The surface this nanobody covers is a stretch of β-strands and neighbouring loops, rich in tyrosines and acidic side chains. It belongs to a DUF2963 domain-containing protein from Candidatus Phytoplasma rubi.

Target sequence: MFYQLDGKTIHYIDEYDKATSNIIKKTVYRLDGKTIDYAYEYDKKYRNMFKYIEYQPDGITFKEISEYDYDEEPITTTYYNLDGTISDIINF

Starting nanobody, the first baseline: QVQLVESGGGLVQAGGSLRLSCAASGRTRVLRNMGWFRQAPGKEREIVGAIDWGRGDTYYADSVRGRVTISRDYAQNTVYLQMNSLKPEDTAVYYCAATKLPGRLSYLGPEDFDYWGQGTQVTVSS

Predicted structure:
Amino acid sequence: MFYQLDGKTIHYIDEYDKATSNIIKKTVYRLDGKTIDYAYEYDKKYRNMFKYIEYQPDGITFKEISEYDYDEEPITTTYYNLDGTISDIINF
Amino acid sequence: QVQLVESGGGLVQAGGSLRLSCAASGRTRVLRNMGWFRQAPGKEREIVGAIDWGRGDTYYADSVRGRVTISRDYAQNTVYLQMNSLKPEDTAVYYCAATKLPGRLSYLGPEDFDYWGQGTQVTVSS
Repeated sequence: MFYQLDGKTIHYIDEYDKATSNIIKKTVYRLDGKTIDYAYEYDKKYRNMFKYIEYQPDGITFKEISEYDYDEEPITTTYYNLDGTISDIINF
Repeated sequence: QVQLVESGGGLVQAGGSLRLSCAASGRTRVLRNMGWFRQAPGKEREIVGAIDWGRGDTYYADSVRGRVTISRDYAQNTVYLQMNSLKPEDTAVYYCAATKLPGRLSYLGPEDFDYWGQGTQVTVSS
């Protein structure tokens, strides 16, 4: 766990693959240190970011899911309404 | 390949206003966030503010909050920095920057930006 400037409130959590020791997920929290704000996902072998997830203020419902190729170029962005239905899909 | 070109810098009296422009060209479709940075003589480059290119959400550093506005024009691929109530402390070279990196604007620093303009001088006389 990594903390905000107060040294007590979680800022982000990094998760690692056991076999490679490479980062596979970074989860960033809102200022309360409890509500998920957004996350990055990485390929355990090539280490590129392949997915970005942004959450609504509840920290549960999606606001955006973006997917990337091995060169970290965008493939698709999906935007969500507050009720969890899809509001738009952008294909790059 | 994204190119950024700033304009609008100059000399202004304290209390005055100035509007900077940053024109983006090239493969601008992939840009996620754009920002304005400044560097005064002898100081480190610091963020002034940023804007999410797609959604238009903005962030402003505390030192300029309430005095600046960032806006965008999609048709012209241009970002603006409107600065009001200028102070001699605002004297700096102002840089436009852009990144493909998603995330919360307030957490972005200079190392998160892939593309940079050449800078434009703003001088605020007392």

All structures and outcomes here come from computation, and none is a measurement. Residues are numbered sequentially along each chain, without an antibody numbering scheme.

What does R32→F do in the binder's CDR1 loop?

Result: Predicted affinity falls sharply. R32 forms salt bridges with target E54 and E64, and the mutant cannot be placed reliably. Phenylalanine probably leaves those acids short of a positive partner.

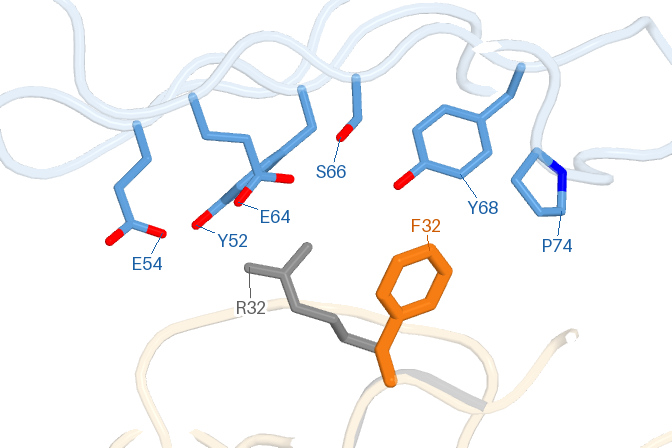
R32→F overlaid on the earlier pose near target E54 and E64, with the old side chain gray, the new one orange and target residues blue. In every panel, a dashed line is a polar contact in that particular model; the text goes by what most predictions agree on, which may be fewer bonds.

How does R29→Y/Y107→K, spanning CDR1 and CDR3, compare with the start?

Result: Predicted affinity falls. In the baseline, R29 hydrogen-bonds to the target's N91 backbone and rests on its F92, while binder Y107 lies against target H11, V28 and Y38. The new pose is uncertain, and either mutation could be responsible.

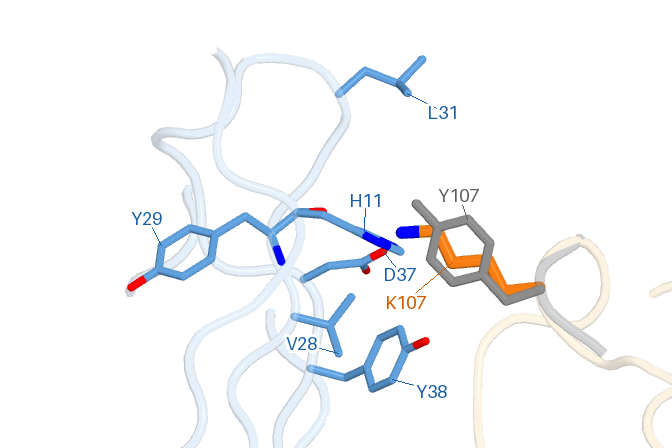
Y107→K beside target H11, V28 and Y38.

What about R104→K in CDR3?

Result: Predicted affinity holds about level, and the baseline stays. Like arginine, lysine pairs with target D37, touches Y38 and sits near the target's positive R30. Either cation seems to serve, although binder R29 loses contact with target F92.

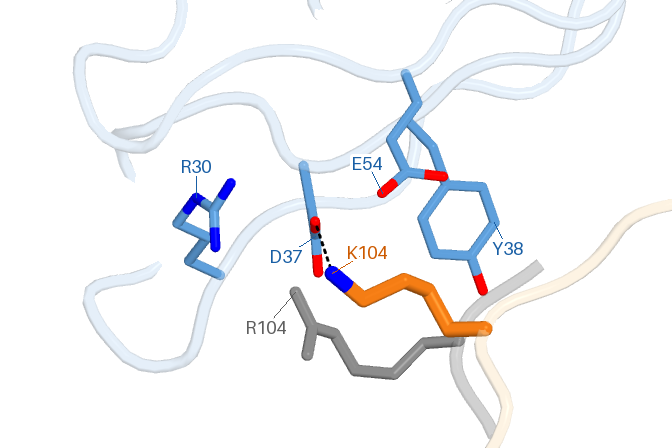
R104→K among target R30, D37 and Y38.

What happens with Y107→H in CDR3?

Result: Predicted affinity rises, making this the baseline. Histidine gives up tyrosine's contacts with target H11 and V28, but stays against Y38 and adds a hydrogen bond to it. Binder R29 also gains a hydrogen bond to the target's F92 backbone. These polar contacts may outweigh the lost packing.

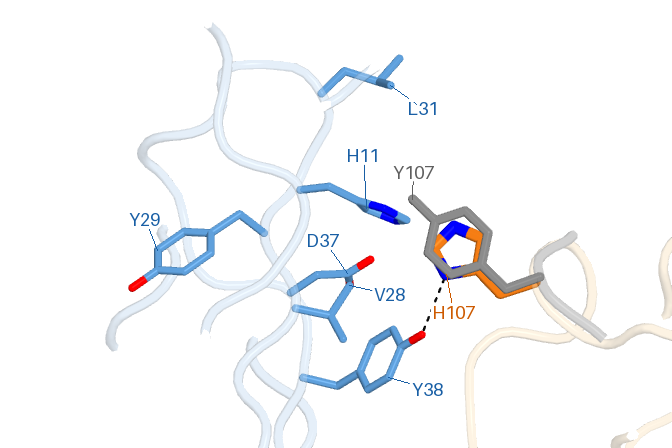
Y107→H near target H11, V28 and Y38.

How does CDR3 respond to G103→M?

Result: Predicted affinity falls. Glycine only grazes target Y40 and Y52, whereas methionine reaches Y38. Other contacts shift: binder K100 gains a salt bridge to target E72, but binder R55 loses its bridge to E54, and binder R29 lets go of target F92. Making room for a side chain apparently disturbs the wider interface.

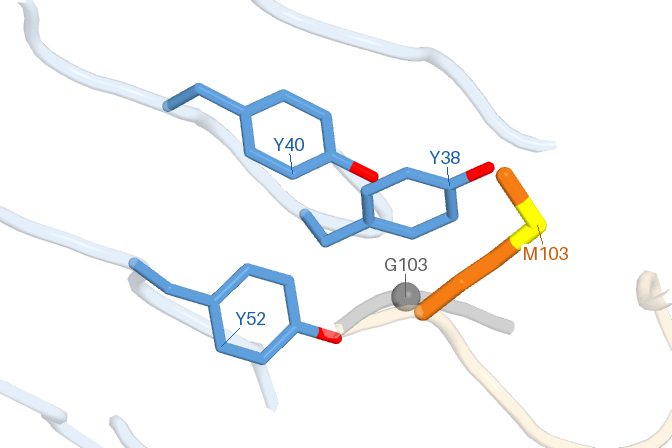
G103→M with target Y38, Y40 and Y52.

And G103→L at the same spot?

Result: Predicted affinity falls steeply. No dependable pose emerges, but branched leucine may crowd target Y40 and Y52 or disfavor a backbone bend that glycine allows.

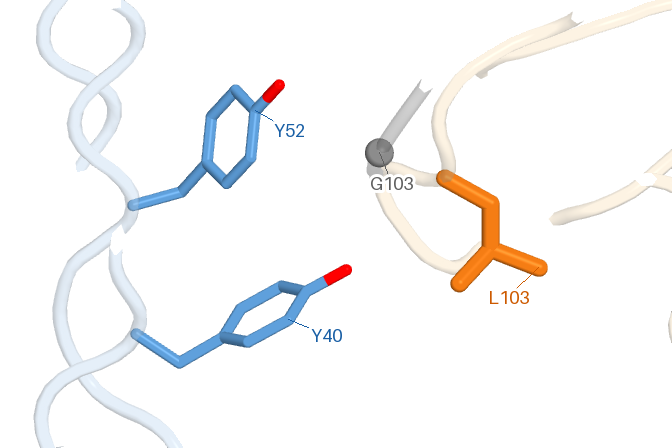
G103→L beside target Y40 and Y52.

What comes of R55→S/P102→F, in CDR2 and CDR3?

Result: There is a large fall in predicted affinity. Baseline R55 bridges to target E54 and E64 and leans on Y79. Binder P102 nestles against target M49 and Y52, its backbone hydrogen-bonded to Y40. The mutant's placement is unclear, and lost charge cannot be separated from added bulk.

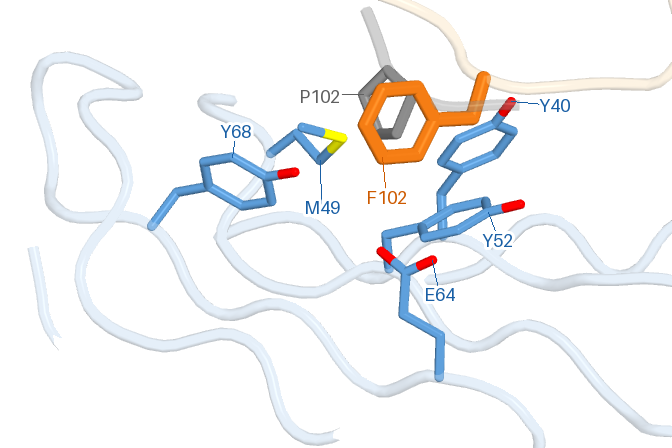
P102→F near target Y40, M49 and Y52.

What does P102→M do alone?

Result: Predicted affinity falls far below the baseline, with no trustworthy pose. Methionine is nonpolar too, so proline's compact ring and restrained backbone probably matter for the fit against target M49 and Y52.

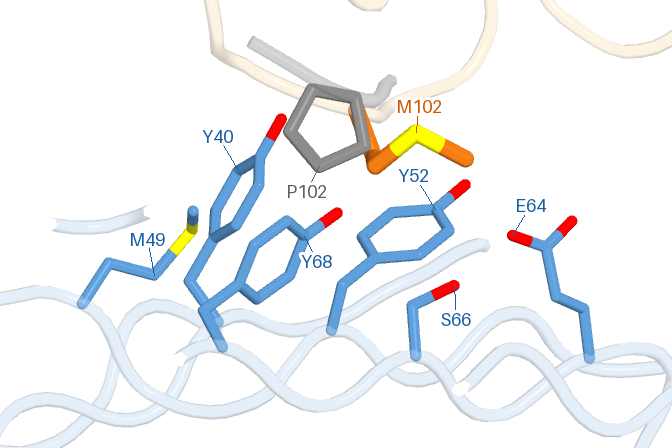
P102→M among target Y40, M49, Y52 and Y68.

How does R55→H/P102→D fare?

Result: Predicted affinity falls heavily, and the binding geometry is unresolved. Mostly neutral histidine is a poor substitute in arginine's salt bridges, while aspartate brings charge to proline's nonpolar contacts. Both could contribute.

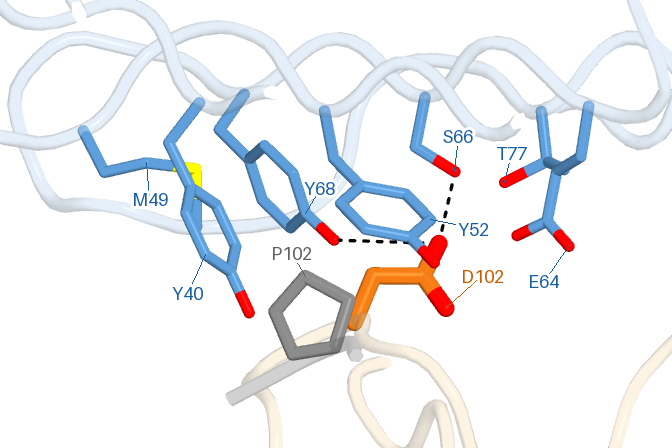
P102→D near target M49, Y52 and E64.

What follows from R27→L/R32→K in CDR1?

Result: Predicted affinity rises, and both mutations join H107 in the baseline. L27 gives up arginine's salt bridge to target E73 and finds no lasting partner. K32 keeps the bridge to target E64, while binder D52 now packs against and hydrogen-bonds to target Y79. Slimmer lysine may let CDR2 settle there, though this design alone cannot apportion credit.

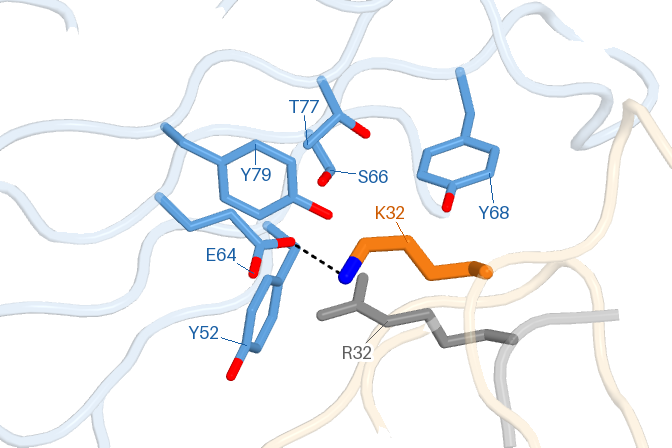
R32→K beside target E64, Y68 and Y79.

What if the binder takes a small polar side chain, with G103→N?

Result: Predicted affinity falls sharply. Glycine lightly brushes target Y40, Y52 and E54, and the mutant has no clear placement. Since polar and nonpolar replacements both lose, space or backbone shape is the likely constraint.

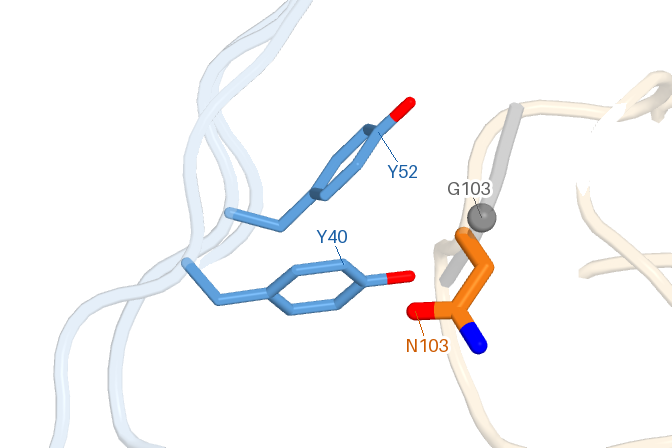
G103→N overlaid on the earlier pose by target Y40 and Y52.

Where does D52→E/D57→G in CDR2 lead?

Result: Predicted affinity falls a long way. D52 hydrogen-bonds to target Y79, and binder D57 pairs with target K63. Lengthening one acid and removing the other could disrupt both contacts, but there is no reliable structure to confirm it.

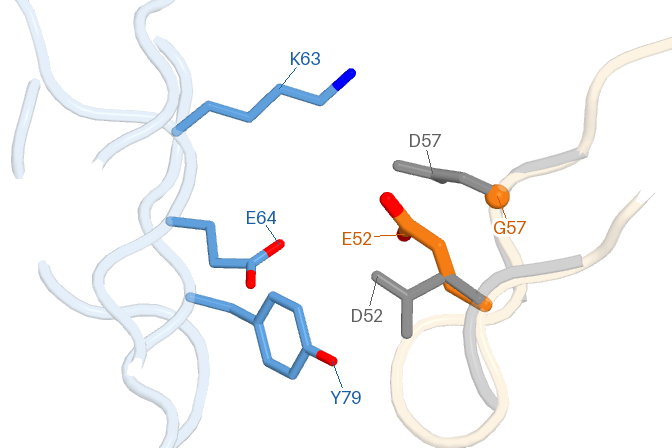
D52→E/D57→G overlaid on the earlier pose near target K63, E64 and Y79.

What does the reversal K32→R do, with L27 still present?

Result: Predicted affinity falls steeply. Arginine still bridges to target E64, and binder R55 regains bridges to E54 and E64, but binder D52 loses its hold on target Y79. This isolates a preference for lysine in this background and suggests that the Y79 contact matters more than extra salt bridges.

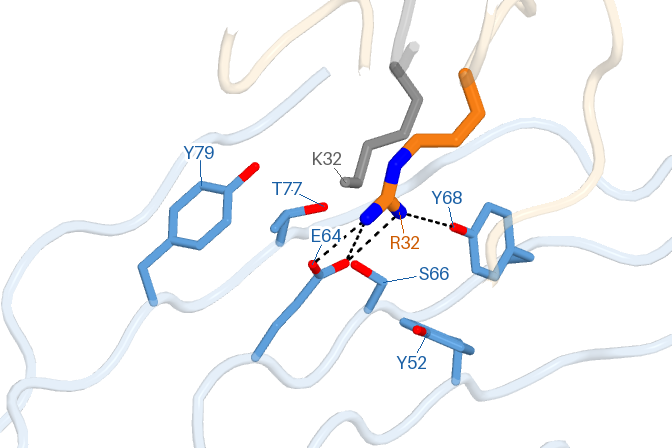
K32→R near target E64 and Y79.

How about G54→L/R104→K, across CDR2 and CDR3?

Result: Predicted affinity rises, and the pair enters the baseline. Where glycine hardly reaches the target, leucine lies across its T77, Y79, I90 and F92. Binder K32 adds a hydrogen bond to target Y79, and K104 keeps the salt bridge to target D37 while losing the one to E54. Covering that largely nonpolar patch is the likelier cause, since R104→K alone was neutral in an earlier background.

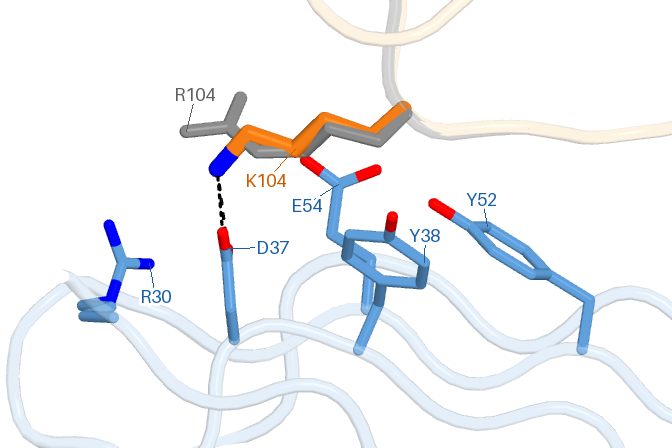
R104→K with target D37, Y38, Y52 and E54.

What is the effect of D52→E/L54→V in CDR2?

Result: A large fall in predicted affinity follows. Shorter valine still touches target Y79 but misses T77, I90 and F92. E52 keeps aspartate's contacts, so lost packing is the more visible explanation, although the longer acid near target E64 may also cost something.

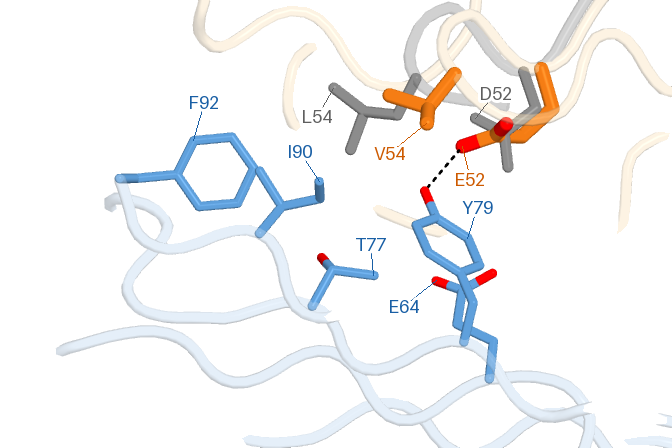
D52→E/L54→V among target E64, T77, Y79, I90 and F92.

How does G103→F/K104→L play out in CDR3?

Result: Predicted affinity falls heavily, leaving no convincing pose. Leucine cannot reproduce lysine's salt bridge to target D37, and phenylalanine adds bulk by target Y40 and Y52. Their separate costs are unknown.

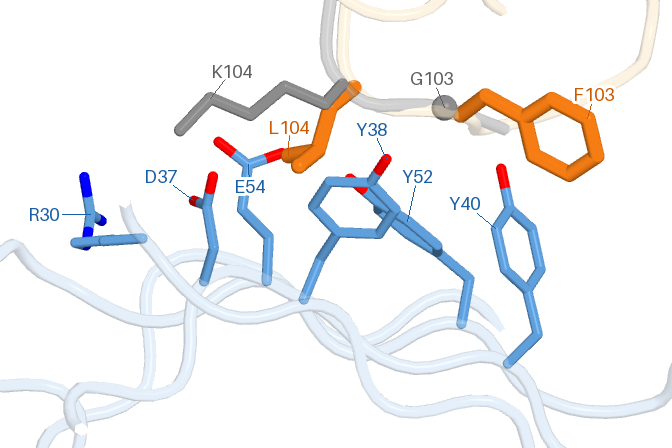
G103→F/K104→L overlaid on the earlier pose near target D37, Y40 and Y52.

What does P102→I/K104→N do to the same loop?

Result: Predicted affinity falls sharply, and the complex cannot be modelled with confidence. The binder gives up the proline seated on target M49, Y52 and Y68, along with the charge facing target D37. Either loss could matter.

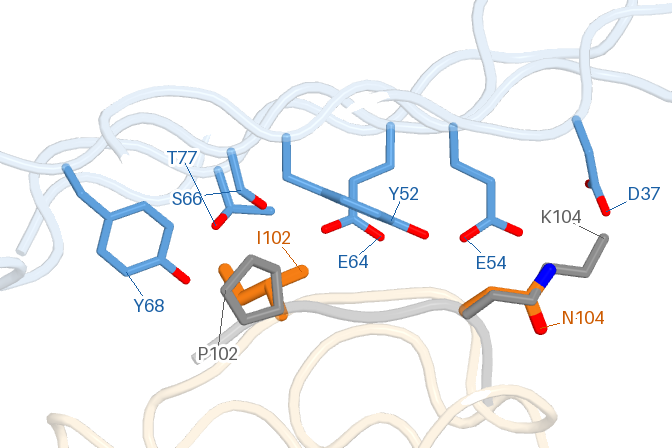
P102→I/K104→N overlaid on the earlier pose near target D37, Y52 and Y68.

The best design overall is R27→L/R32→K/G54→L/R104→K/Y107→H, with a confidently modelled interface and predicted affinity far above the start.

Final sequence: QVQLVESGGGLVQAGGSLRLSCAASGLTRVLKNMGWFRQAPGKEREIVGAIDWLRGDTYYADSVRGRVTISRDYAQNTVYLQMNSLKPEDTAVYYCAATKLPGKLSHLGPEDFDYWGQGTQVTVSS

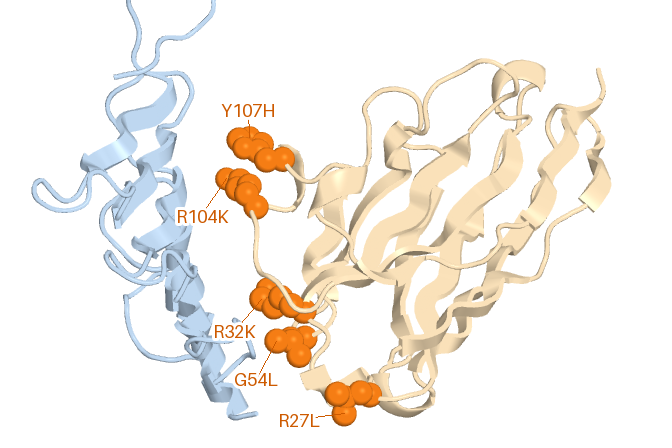
The final complex, with the target pale blue, the binder pale orange and side chains that differ from the start as orange spheres.

Against this target, the predictions favor a binder that combines well-placed positive charges with close packing on tyrosines. In CDR1 and CDR2, that means lysine at 32 facing target E64, aspartate at 52 hydrogen-bonded to target Y79, and a nonpolar side chain at 54 with leucine's reach to cover target T77, Y79, I90 and F92. In CDR3, they favor proline at 102, glycine at 103, lysine or arginine at 104 for target D37, and histidine at 107 for target Y38.

They disfavor replacing the proline–glycine pair or putting phenylalanine or arginine at 32. Shortening 54, lengthening 52 and removing the charge at 55, 57 or 104 also look risky, though those changes appear only in paired mutations.